The target is the bacterial competence protein ComFB.

Target sequence: MQLYNVMERVVKEALDDVMKINDSFCKCQECQVDIMAIALNQLPPKYVGTRKGEVYSKLNTLSNQFNSDAYREITKAIEVVKNKPHHETTPS

Starting antibody Fv, with the heavy and light chains each numbered sequentially: VH: QVQLVQSGAEVKKPGSSVKVSCKASGYDFSIFPIHWVRQAPGQGLEWIGYILPVFGATEYNQNFKDKATITADESTNTAYMELSSLRSEDTAFYFCARLAPPVAYWGQGTTVTVSS VL: DIQLTQSPSSLSASVGDRVTMSCKSSQSLLDEKYGEDDLAWYQQKPGKAPKLLIYWNDRLASGVPSRFSGSGSGTDFTLTISSLQPEDIATYYCHQYYRLTTFGGGTKLEIK

Here is the predicted structure of the unmutated complex.
Amino acid sequence: MQLYNVMERVVKEALDDVMKINDSFCKCQECQVDIMAIALNQLPPKYVGTRKGEVYSKLNTLSNQFNSDAYREITKAIEVVKNKPHHETTPS
Amino acid sequence: QVQLVQSGAEVKKPGSSVKVSCKASGYDFSIFPIHWVRQAPGQGLEWIGYILPVFGATEYNQNFKDKATITADESTNTAYMELSSLRSEDTAFYFCARLAPPVAYWGQGTTVTVSS
Amino acid sequence: DIQLTQSPSSLSASVGDRVTMSCKSSQSLLDEKYGEDDLAWYQQKPGKAPKLLIYWNDRLASGVPSRFSGSGSGTDFTLTISSLQPEDIATYYCHQYYRLTTFGGGTKLEIK
Repeated sequence: MQLYNVMERVVKEALDDVMKINDSFCKCQECQVDIMAIALNQLPPKYVGTRKGEVYSKLNTLSNQFNSDAYREITKAIEVVKNKPHHETTPS
Repeated sequence: QVQLVQSGAEVKKPGSSVKVSCKASGYDFSIFPIHWVRQAPGQGLEWIGYILPVFGATEYNQNFKDKATITADESTNTAYMELSSLRSEDTAFYFCARLAPPVAYWGQGTTVTVSS
Repeated sequence: DIQLTQSPSSLSASVGDRVTMSCKSSQSLLDEKYGEDDLAWYQQKPGKAPKLLIYWNDRLASGVPSRFSGSGSGTDFTLTISSLQPEDIATYYCHQYYRLTTFGGGTKLEIK
């Protein structure tokens, strides 16, 4: 077990879901990394250590709000990357 | 590709308990809440509660706090809902679901029938 | 606890009609950071799991016909079907995910 930010996994899964339903942007690894970085920089981190269940039961809100926020930030980040590409858009 | 597969139908006597399973695949099970939703015959959808597996965190509809217990096993990507002290009004169709707009994934549902 | 009240509880309309149904929340569902409402609409046909139609109040889910739309804000929301089709026979539920989760009581739609 190691320290990690759960939001990295949440943002990755959110992007994967959006890529299944949205074909309006480049899905290359470089664009994916840029989208995730923009989204993560707008989201409060949720760090998890070895006592993840106990600590979060006492300290964190028990809501699905952070998952919803991840989808919103991914959607916004897609528009940023789509409007300011650092490479030519390739066919998906 | 995301799938939620629930255990089969149950027929139970009043006063007993039942444990329904919901096995998830195709996504990171630990970081999304799994919700449980009840639908009695001819009735609407009624939220029971959820679990966020990575934290073991649960929340319940007030009406179900003394009826339902929701758990998860990250090693098998499976959520469980146990209903205790079953009564005939617990006869219903029970869904597990991953409800995270812009997407929603539902299990196929499990019928629980409580009859003497 | 956030309560959702749907009206009418049932309604009947003809193919081609414009259909509206209401969902009212006991408190605002507006997310102040994003300026969007945490409200979804689901369609459920008998014997099936619910299907997501609308999310964030006015966004159409993937694969959903454009005759479906959501409107309103804050506490008052409307689902509209612009031209009713025979396959739209179903019960429709609003769903809030602002805090925890709540479903409305449903609106049963029948075709005359």

All structures and binding changes described here come from computational prediction, not from lab measurements.

The first candidate, heavy D28V with heavy L52Y, is predicted to be tolerated. Valine at heavy 28 still rests against target E13 but cannot keep the aspartate's salt bridge to target R9. Tyrosine at heavy 52 preserves the packing on target F66 and reaches target N67, adding a hydrogen bond. The loss and gain may cancel, and the starting sequence remains the working design.

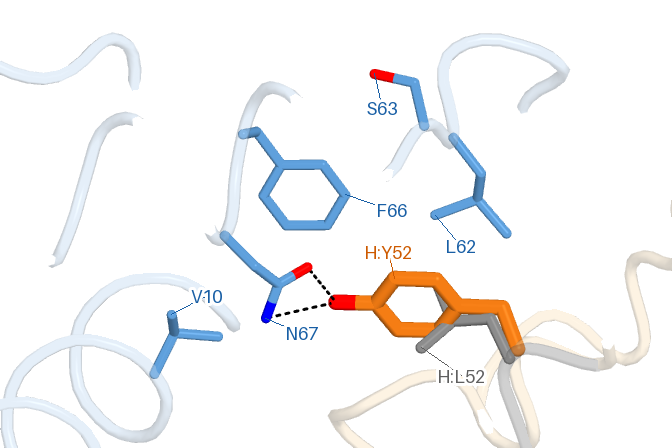
Heavy L52Y near target F66 and N67, with the old side chain in gray, the new one in orange and target residues in blue. These views use one predicted model apiece and draw its polar contacts as dashes; some don't hold up in repeat predictions, and the text doesn't count them.

Heavy A57E with light Y97F is predicted to be advantageous. Heavy 57 only grazes target L62 as either residue. Light 97, having shed its hydroxyl, stays loosely beside target Q65 and S68 and now brushes R72 instead of N64, while heavy F55 loses its packing on target F66. These contacts do not explain the gain, but both substitutions enter the working design.

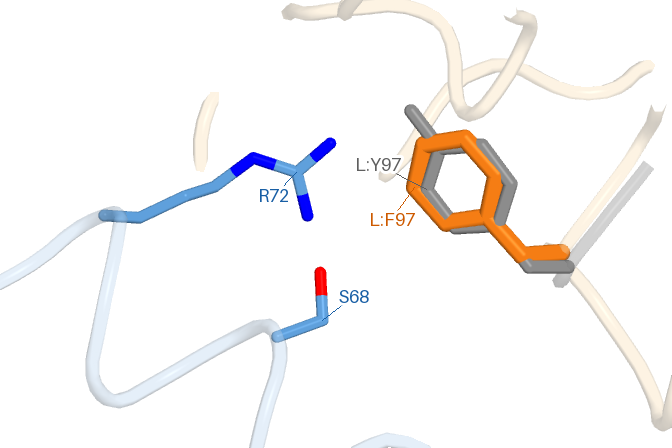
Light Y97F beside target S68 and R72.

Pairing heavy S30A with heavy P102R is predicted to be damaging. Heavy 30 remains peripheral, near target R9. The arginine keeps contact with target Y71 and hydrogen bonds to T75, but packs on V18 in place of I21. Heavy P101 gains packing, while heavy I31 loses its backbone hydrogen bond to target N67. A compact, rigid proline may suit this hydrophobic patch better than a long charged chain. Neither substitution is kept.

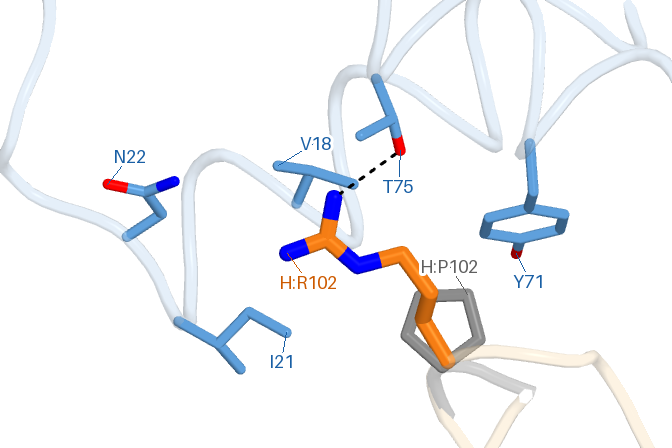
Heavy P102R among target V18, I21, Y71 and T75.

For heavy P101L with light Y34F, the predicted effect is damaging. Heavy 101 makes only glancing contact with target Y71 either way. Phenylalanine at light 34 still lies across target D69, R72, E73 and K76, but has no hydroxyl to bond with E73. Heavy V103 also loses its packing on target Y71, and heavy Y105 its hydrogen bond to target D17. The missing hydroxyl or a reshaped heavy CDR3 could be responsible, and the pair is dropped.

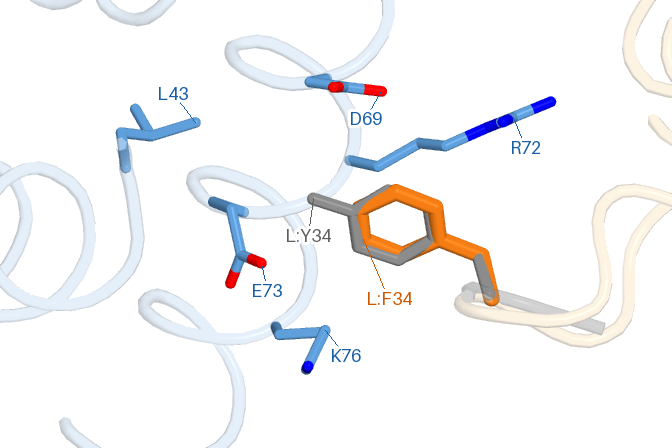
Light Y34F against target D69, R72, E73 and K76.

Heavy D28E and light D31N together are predicted to be advantageous. Glutamate at heavy 28 retains the salt bridge to target R9 and gains a hydrogen bond involving backbone with target E13, despite their like charges. Asparagine at light 31 gives up a salt bridge to target R72 but removes a negative charge from beside target D69. That may be a good trade, since light E36 and D38 already pair with this arginine. Heavy E57 also picks up a hydrogen bond to target S63. This becomes the working design.

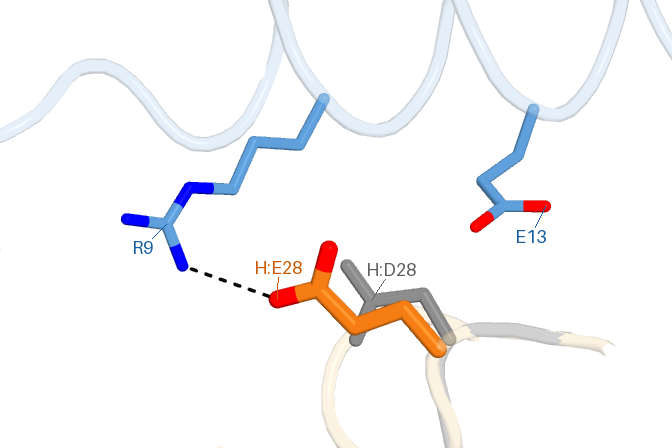
Heavy D28E next to target R9 and E13.

The candidate carrying light D37N and light R99S is predicted to be damaging. Light 37 stays at the fringe of target R72, and serine at light 99 loses the arginine's faint contact with target L62. Any cost may be indirect, as heavy Y50 stops packing on target N64 and heavy E57 loses its bond to target S63. The working design stands.

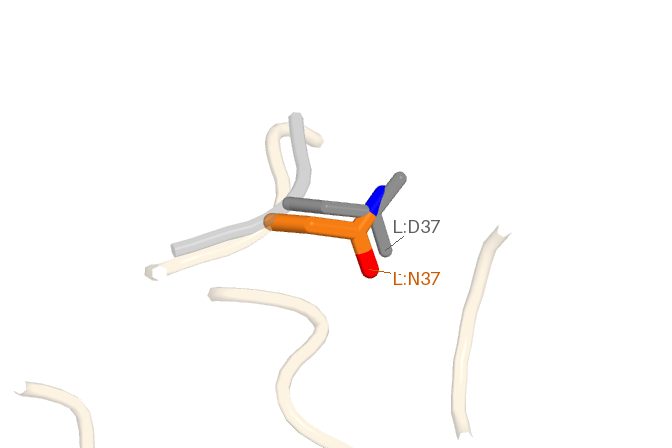
Light D37N, with no target residue close enough to be drawn.

Prediction makes heavy Y27F with light D38E a damaging combination. Heavy 27 hardly meets target E13 with either ring. Glutamate at light 38 keeps the salt bridge to target R72 and adds a hydrogen bond to Q65, but its extra length brings negative charge close to target D69. That repulsion plausibly outweighs the new bond, and both substitutions are discarded.

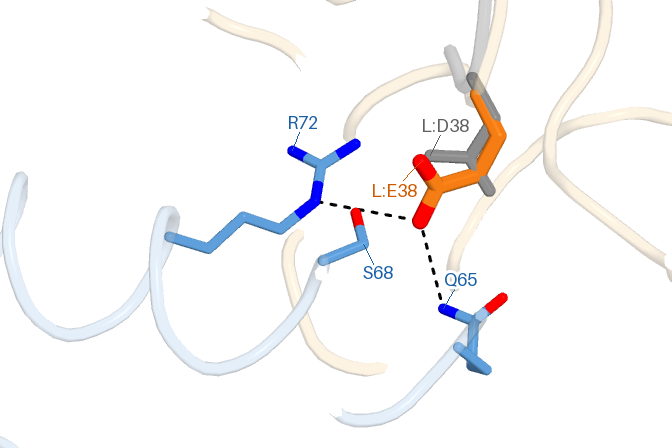
Light D38E near target Q65, S68 and R72.

Heavy V54T with light Y34M is predicted to be severely damaging. Threonine shifts the packing of heavy 54 from target V48 to V55 and brings a hydroxyl to a nonpolar contact. Methionine at light 34 loses both the hydrogen bond to target E73 and the packing on K76. Heavy I31 and P102 also come away from target V6 and I21, respectively, suggesting a wider disturbance. Neither substitution carries forward.

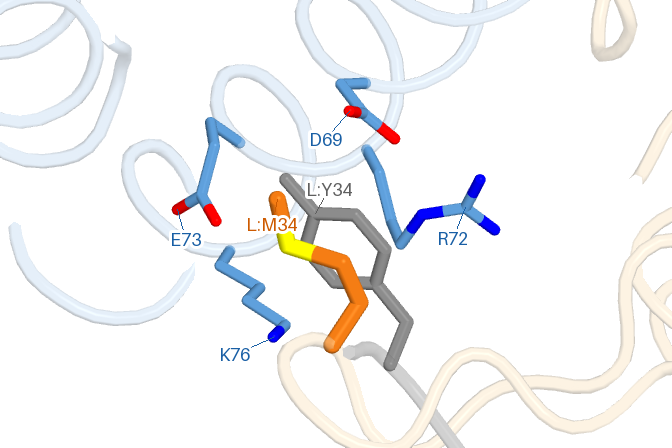
Light Y34M beside target D69, R72, E73 and K76.

Combining heavy P102F with light Y34L is predicted to be strongly damaging. The model cannot settle on a reliable binding arrangement, so the new contacts are unknown. The pair removes the proline that sat on target I21 and Y71 and the tyrosine that bonded to target E73. Either loss could matter, and the working design keeps both original residues.

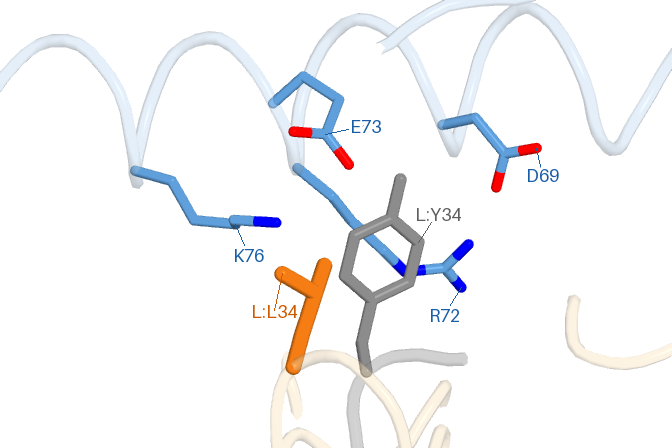
Light Y34L with target D69, R72, E73 and K76.

With heavy E57L and heavy Y105R, the predicted result is damaging. Leucine at heavy 57 cannot hydrogen bond to target S63 and merely skims target Y56. Heavy Y105 both packed on and bonded to target D17, whereas arginine finds no stable partner despite its complementary charge. Placement seems to matter more than charge alone here. The pair is set aside.

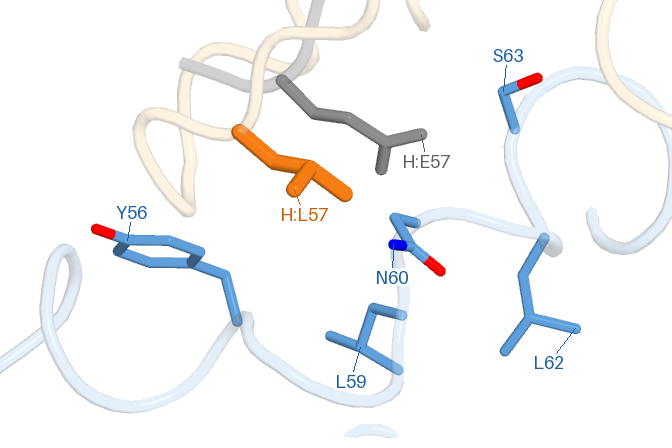
Heavy E57L near target Y56, L62 and S63.

Light K33R plus light Y34W is predicted to be damaging. Arginine turns the loose contacts of light 33 into salt bridges with target D69 and E73 and a hydrogen bond to the Q42 backbone. Tryptophan still covers target R72, E73 and K76, but loses the packing on D69 and the hydrogen bond to E73. Every replacement tried at light 34 has lacked tyrosine's hydroxyl, which suggests it matters, though each came with another substitution. The working design is unchanged.

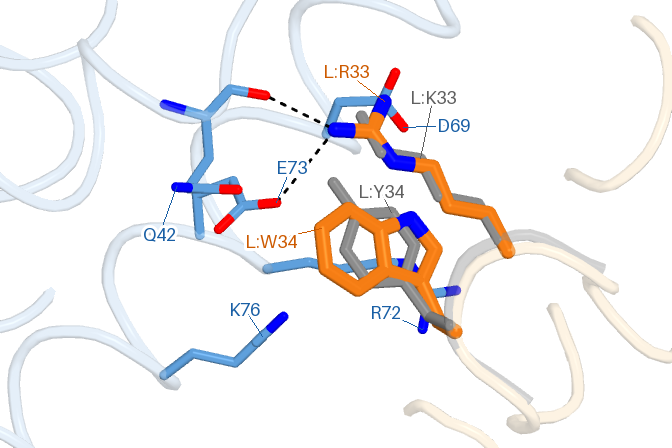
Light Y34W and light K33R near target Q42, D69, R72, E73 and K76.

Light N31D alongside light L100G gives a candidate predicted to be damaging. The restored aspartate again sits close to target D69, this time without a salt bridge to R72. Glycine removes the slight contacts of light 100 with target L62 and N64 and may loosen the loop. The result fits a preference for a neutral light 31 without proving it, and neither substitution stays.

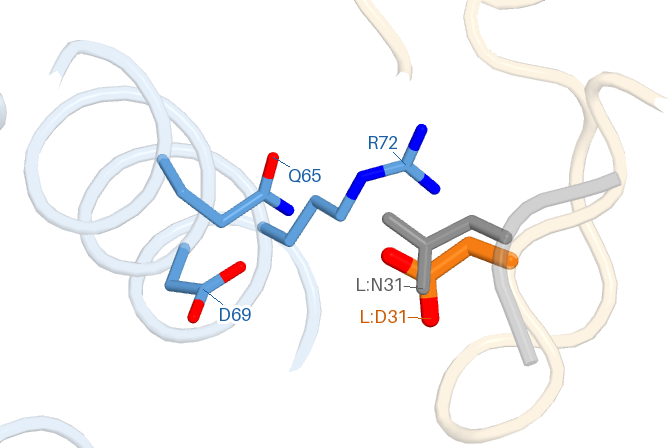
Light N31D near target Q65, D69 and R72.

Light K33H and light L100M are predicted to be damaging as a pair. Histidine, shorter and mostly uncharged, brushes only target E73, where lysine also approached Q42 and D69. Methionine retains a faint touch on target N64 but none on L62. Less positive charge beside the acidic residues may contribute, though such weak contacts explain little. The candidate is not adopted.

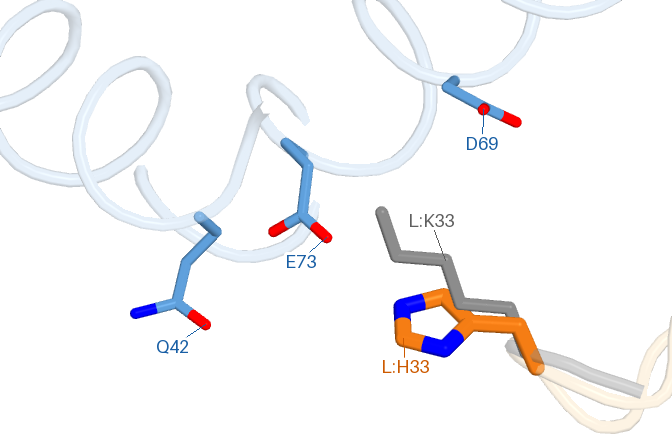
Light K33H near target Q42, D69 and E73.

The prediction for heavy P33I with light R99S is advantageous. Isoleucine keeps the packing on target N64 and adds a backbone hydrogen bond with N67, plausibly because it has the amide hydrogen that proline lacks. Serine at light 99 only grazes target N64, while light F97 gains a backbone bond to that residue and light D38 bonds to target Q65. Heavy E57 trades its bond to target S63 for packing on L62. Light R99S appeared earlier in a damaging pair, so isoleucine is the likelier contributor, though it is not tested alone. Both join the working design.

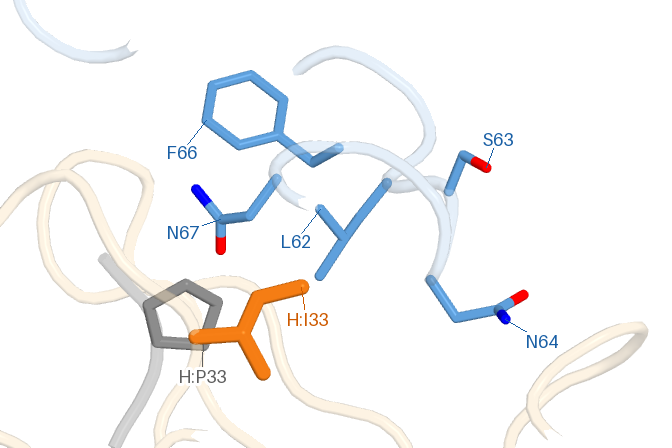
Heavy P33I beside target N64, F66 and N67.

Heavy Y50W with light D37S is predicted to be tolerated. Tryptophan loses the tyrosine's hydrogen bond to the target N64 backbone but spreads over both S63 and N64, perhaps compensating through broader packing. Light 37 remains marginal to target R72. With no clear gain, the working design stays as it is.

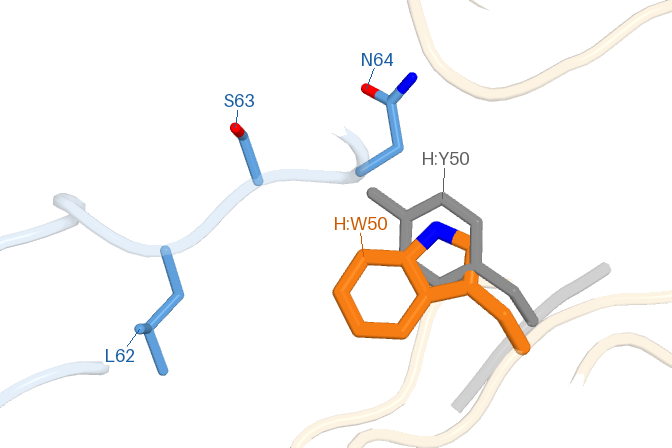
Heavy Y50W against target L62, S63 and N64.

Heavy E57T and light E36L are together predicted to be tolerated. Threonine weakens the contact of heavy 57 with target L62. Leucine at light 36 replaces a salt bridge to target R72 with packing against it, and light D38 loses its bond to target Q65. Light D38 may supply enough countercharge for the arginine by itself. Neither substitution is taken up.

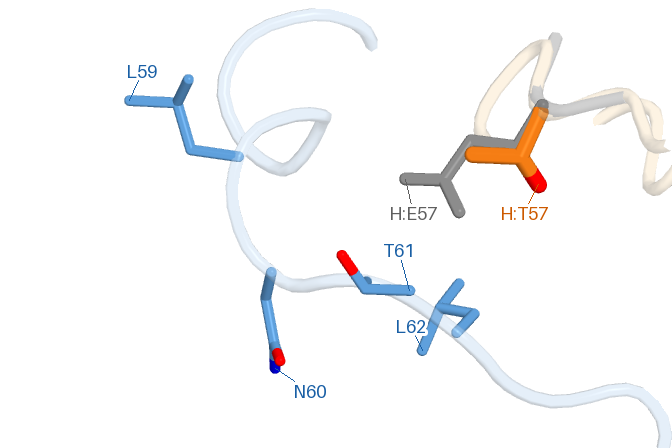
Heavy E57T near target L59, N60, T61 and L62.

Heavy I33P with light F97Y, which restores the starting residue at both positions, is predicted to be very damaging. Proline packs on target S63 instead of N64, and neither it nor heavy I31 makes a backbone bond to target N67. Tyrosine at light 97 loses the backbone bonds to target N64 and Q65, leaving only loose contacts. Both chains thus appear to lose their hold on this stretch, and the working design keeps isoleucine and phenylalanine.

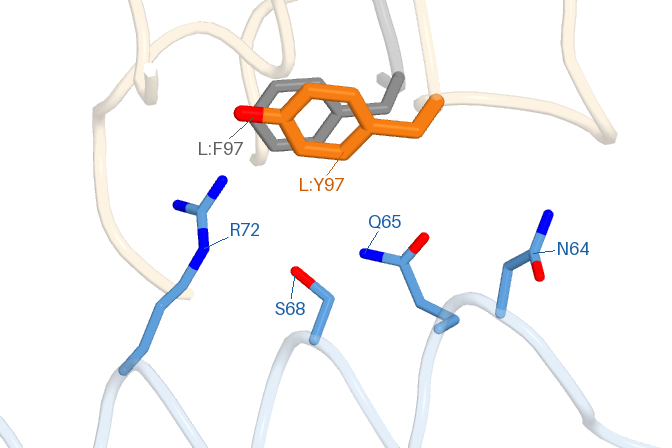
Light F97Y near target N64, Q65, S68 and R72.

The best design overall carries heavy D28E, P33I and A57E with light D31N, Y97F and R99S. It has a confidently modelled interface and is predicted to bind far better than the start.

Final sequence: VH: QVQLVQSGAEVKKPGSSVKVSCKASGYEFSIFIIHWVRQAPGQGLEWIGYILPVFGETEYNQNFKDKATITADESTNTAYMELSSLRSEDTAFYFCARLAPPVAYWGQGTTVTVSS VL: DIQLTQSPSSLSASVGDRVTMSCKSSQSLLNEKYGEDDLAWYQQKPGKAPKLLIYWNDRLASGVPSRFSGSGSGTDFTLTISSLQPEDIATYYCHQFYSLTTFGGGTKLEIK

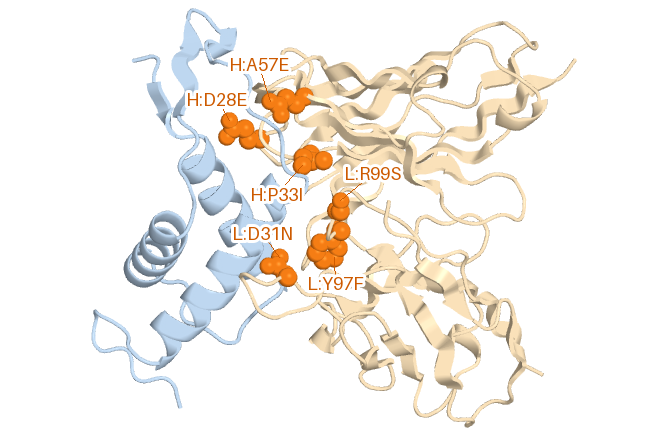
The final complex, with the target in pale blue, the binder in pale orange and side chains that differ from the start as orange spheres.

Against ComFB, the predictions favor backbone hydrogen bonding along target N64, Q65 and N67, supplied by heavy I31 and I33 and light F97, Y98 and L100. They favor hydrophobic side chains around it: heavy I31 and F32 on target V10, heavy L52 and F55 on target F66, and heavy P102, heavy V103 and light W56 around target Y71.

The preferred polar partners are glutamate at heavy 28 for target R9, heavy R98 and Y105 for target D17, aspartate at light 38 for target R72, and light K33 and Y34 for target E73. Heavy 50 appears to accept tyrosine or tryptophan, and light 36 need not be acidic.

The predictions argue against extra negative charge near target D69, proline at heavy 33, bulky replacements for heavy P102 and any of the tested alternatives to light Y34. Because every candidate changes a pair of residues, these preferences for individual positions remain inferences.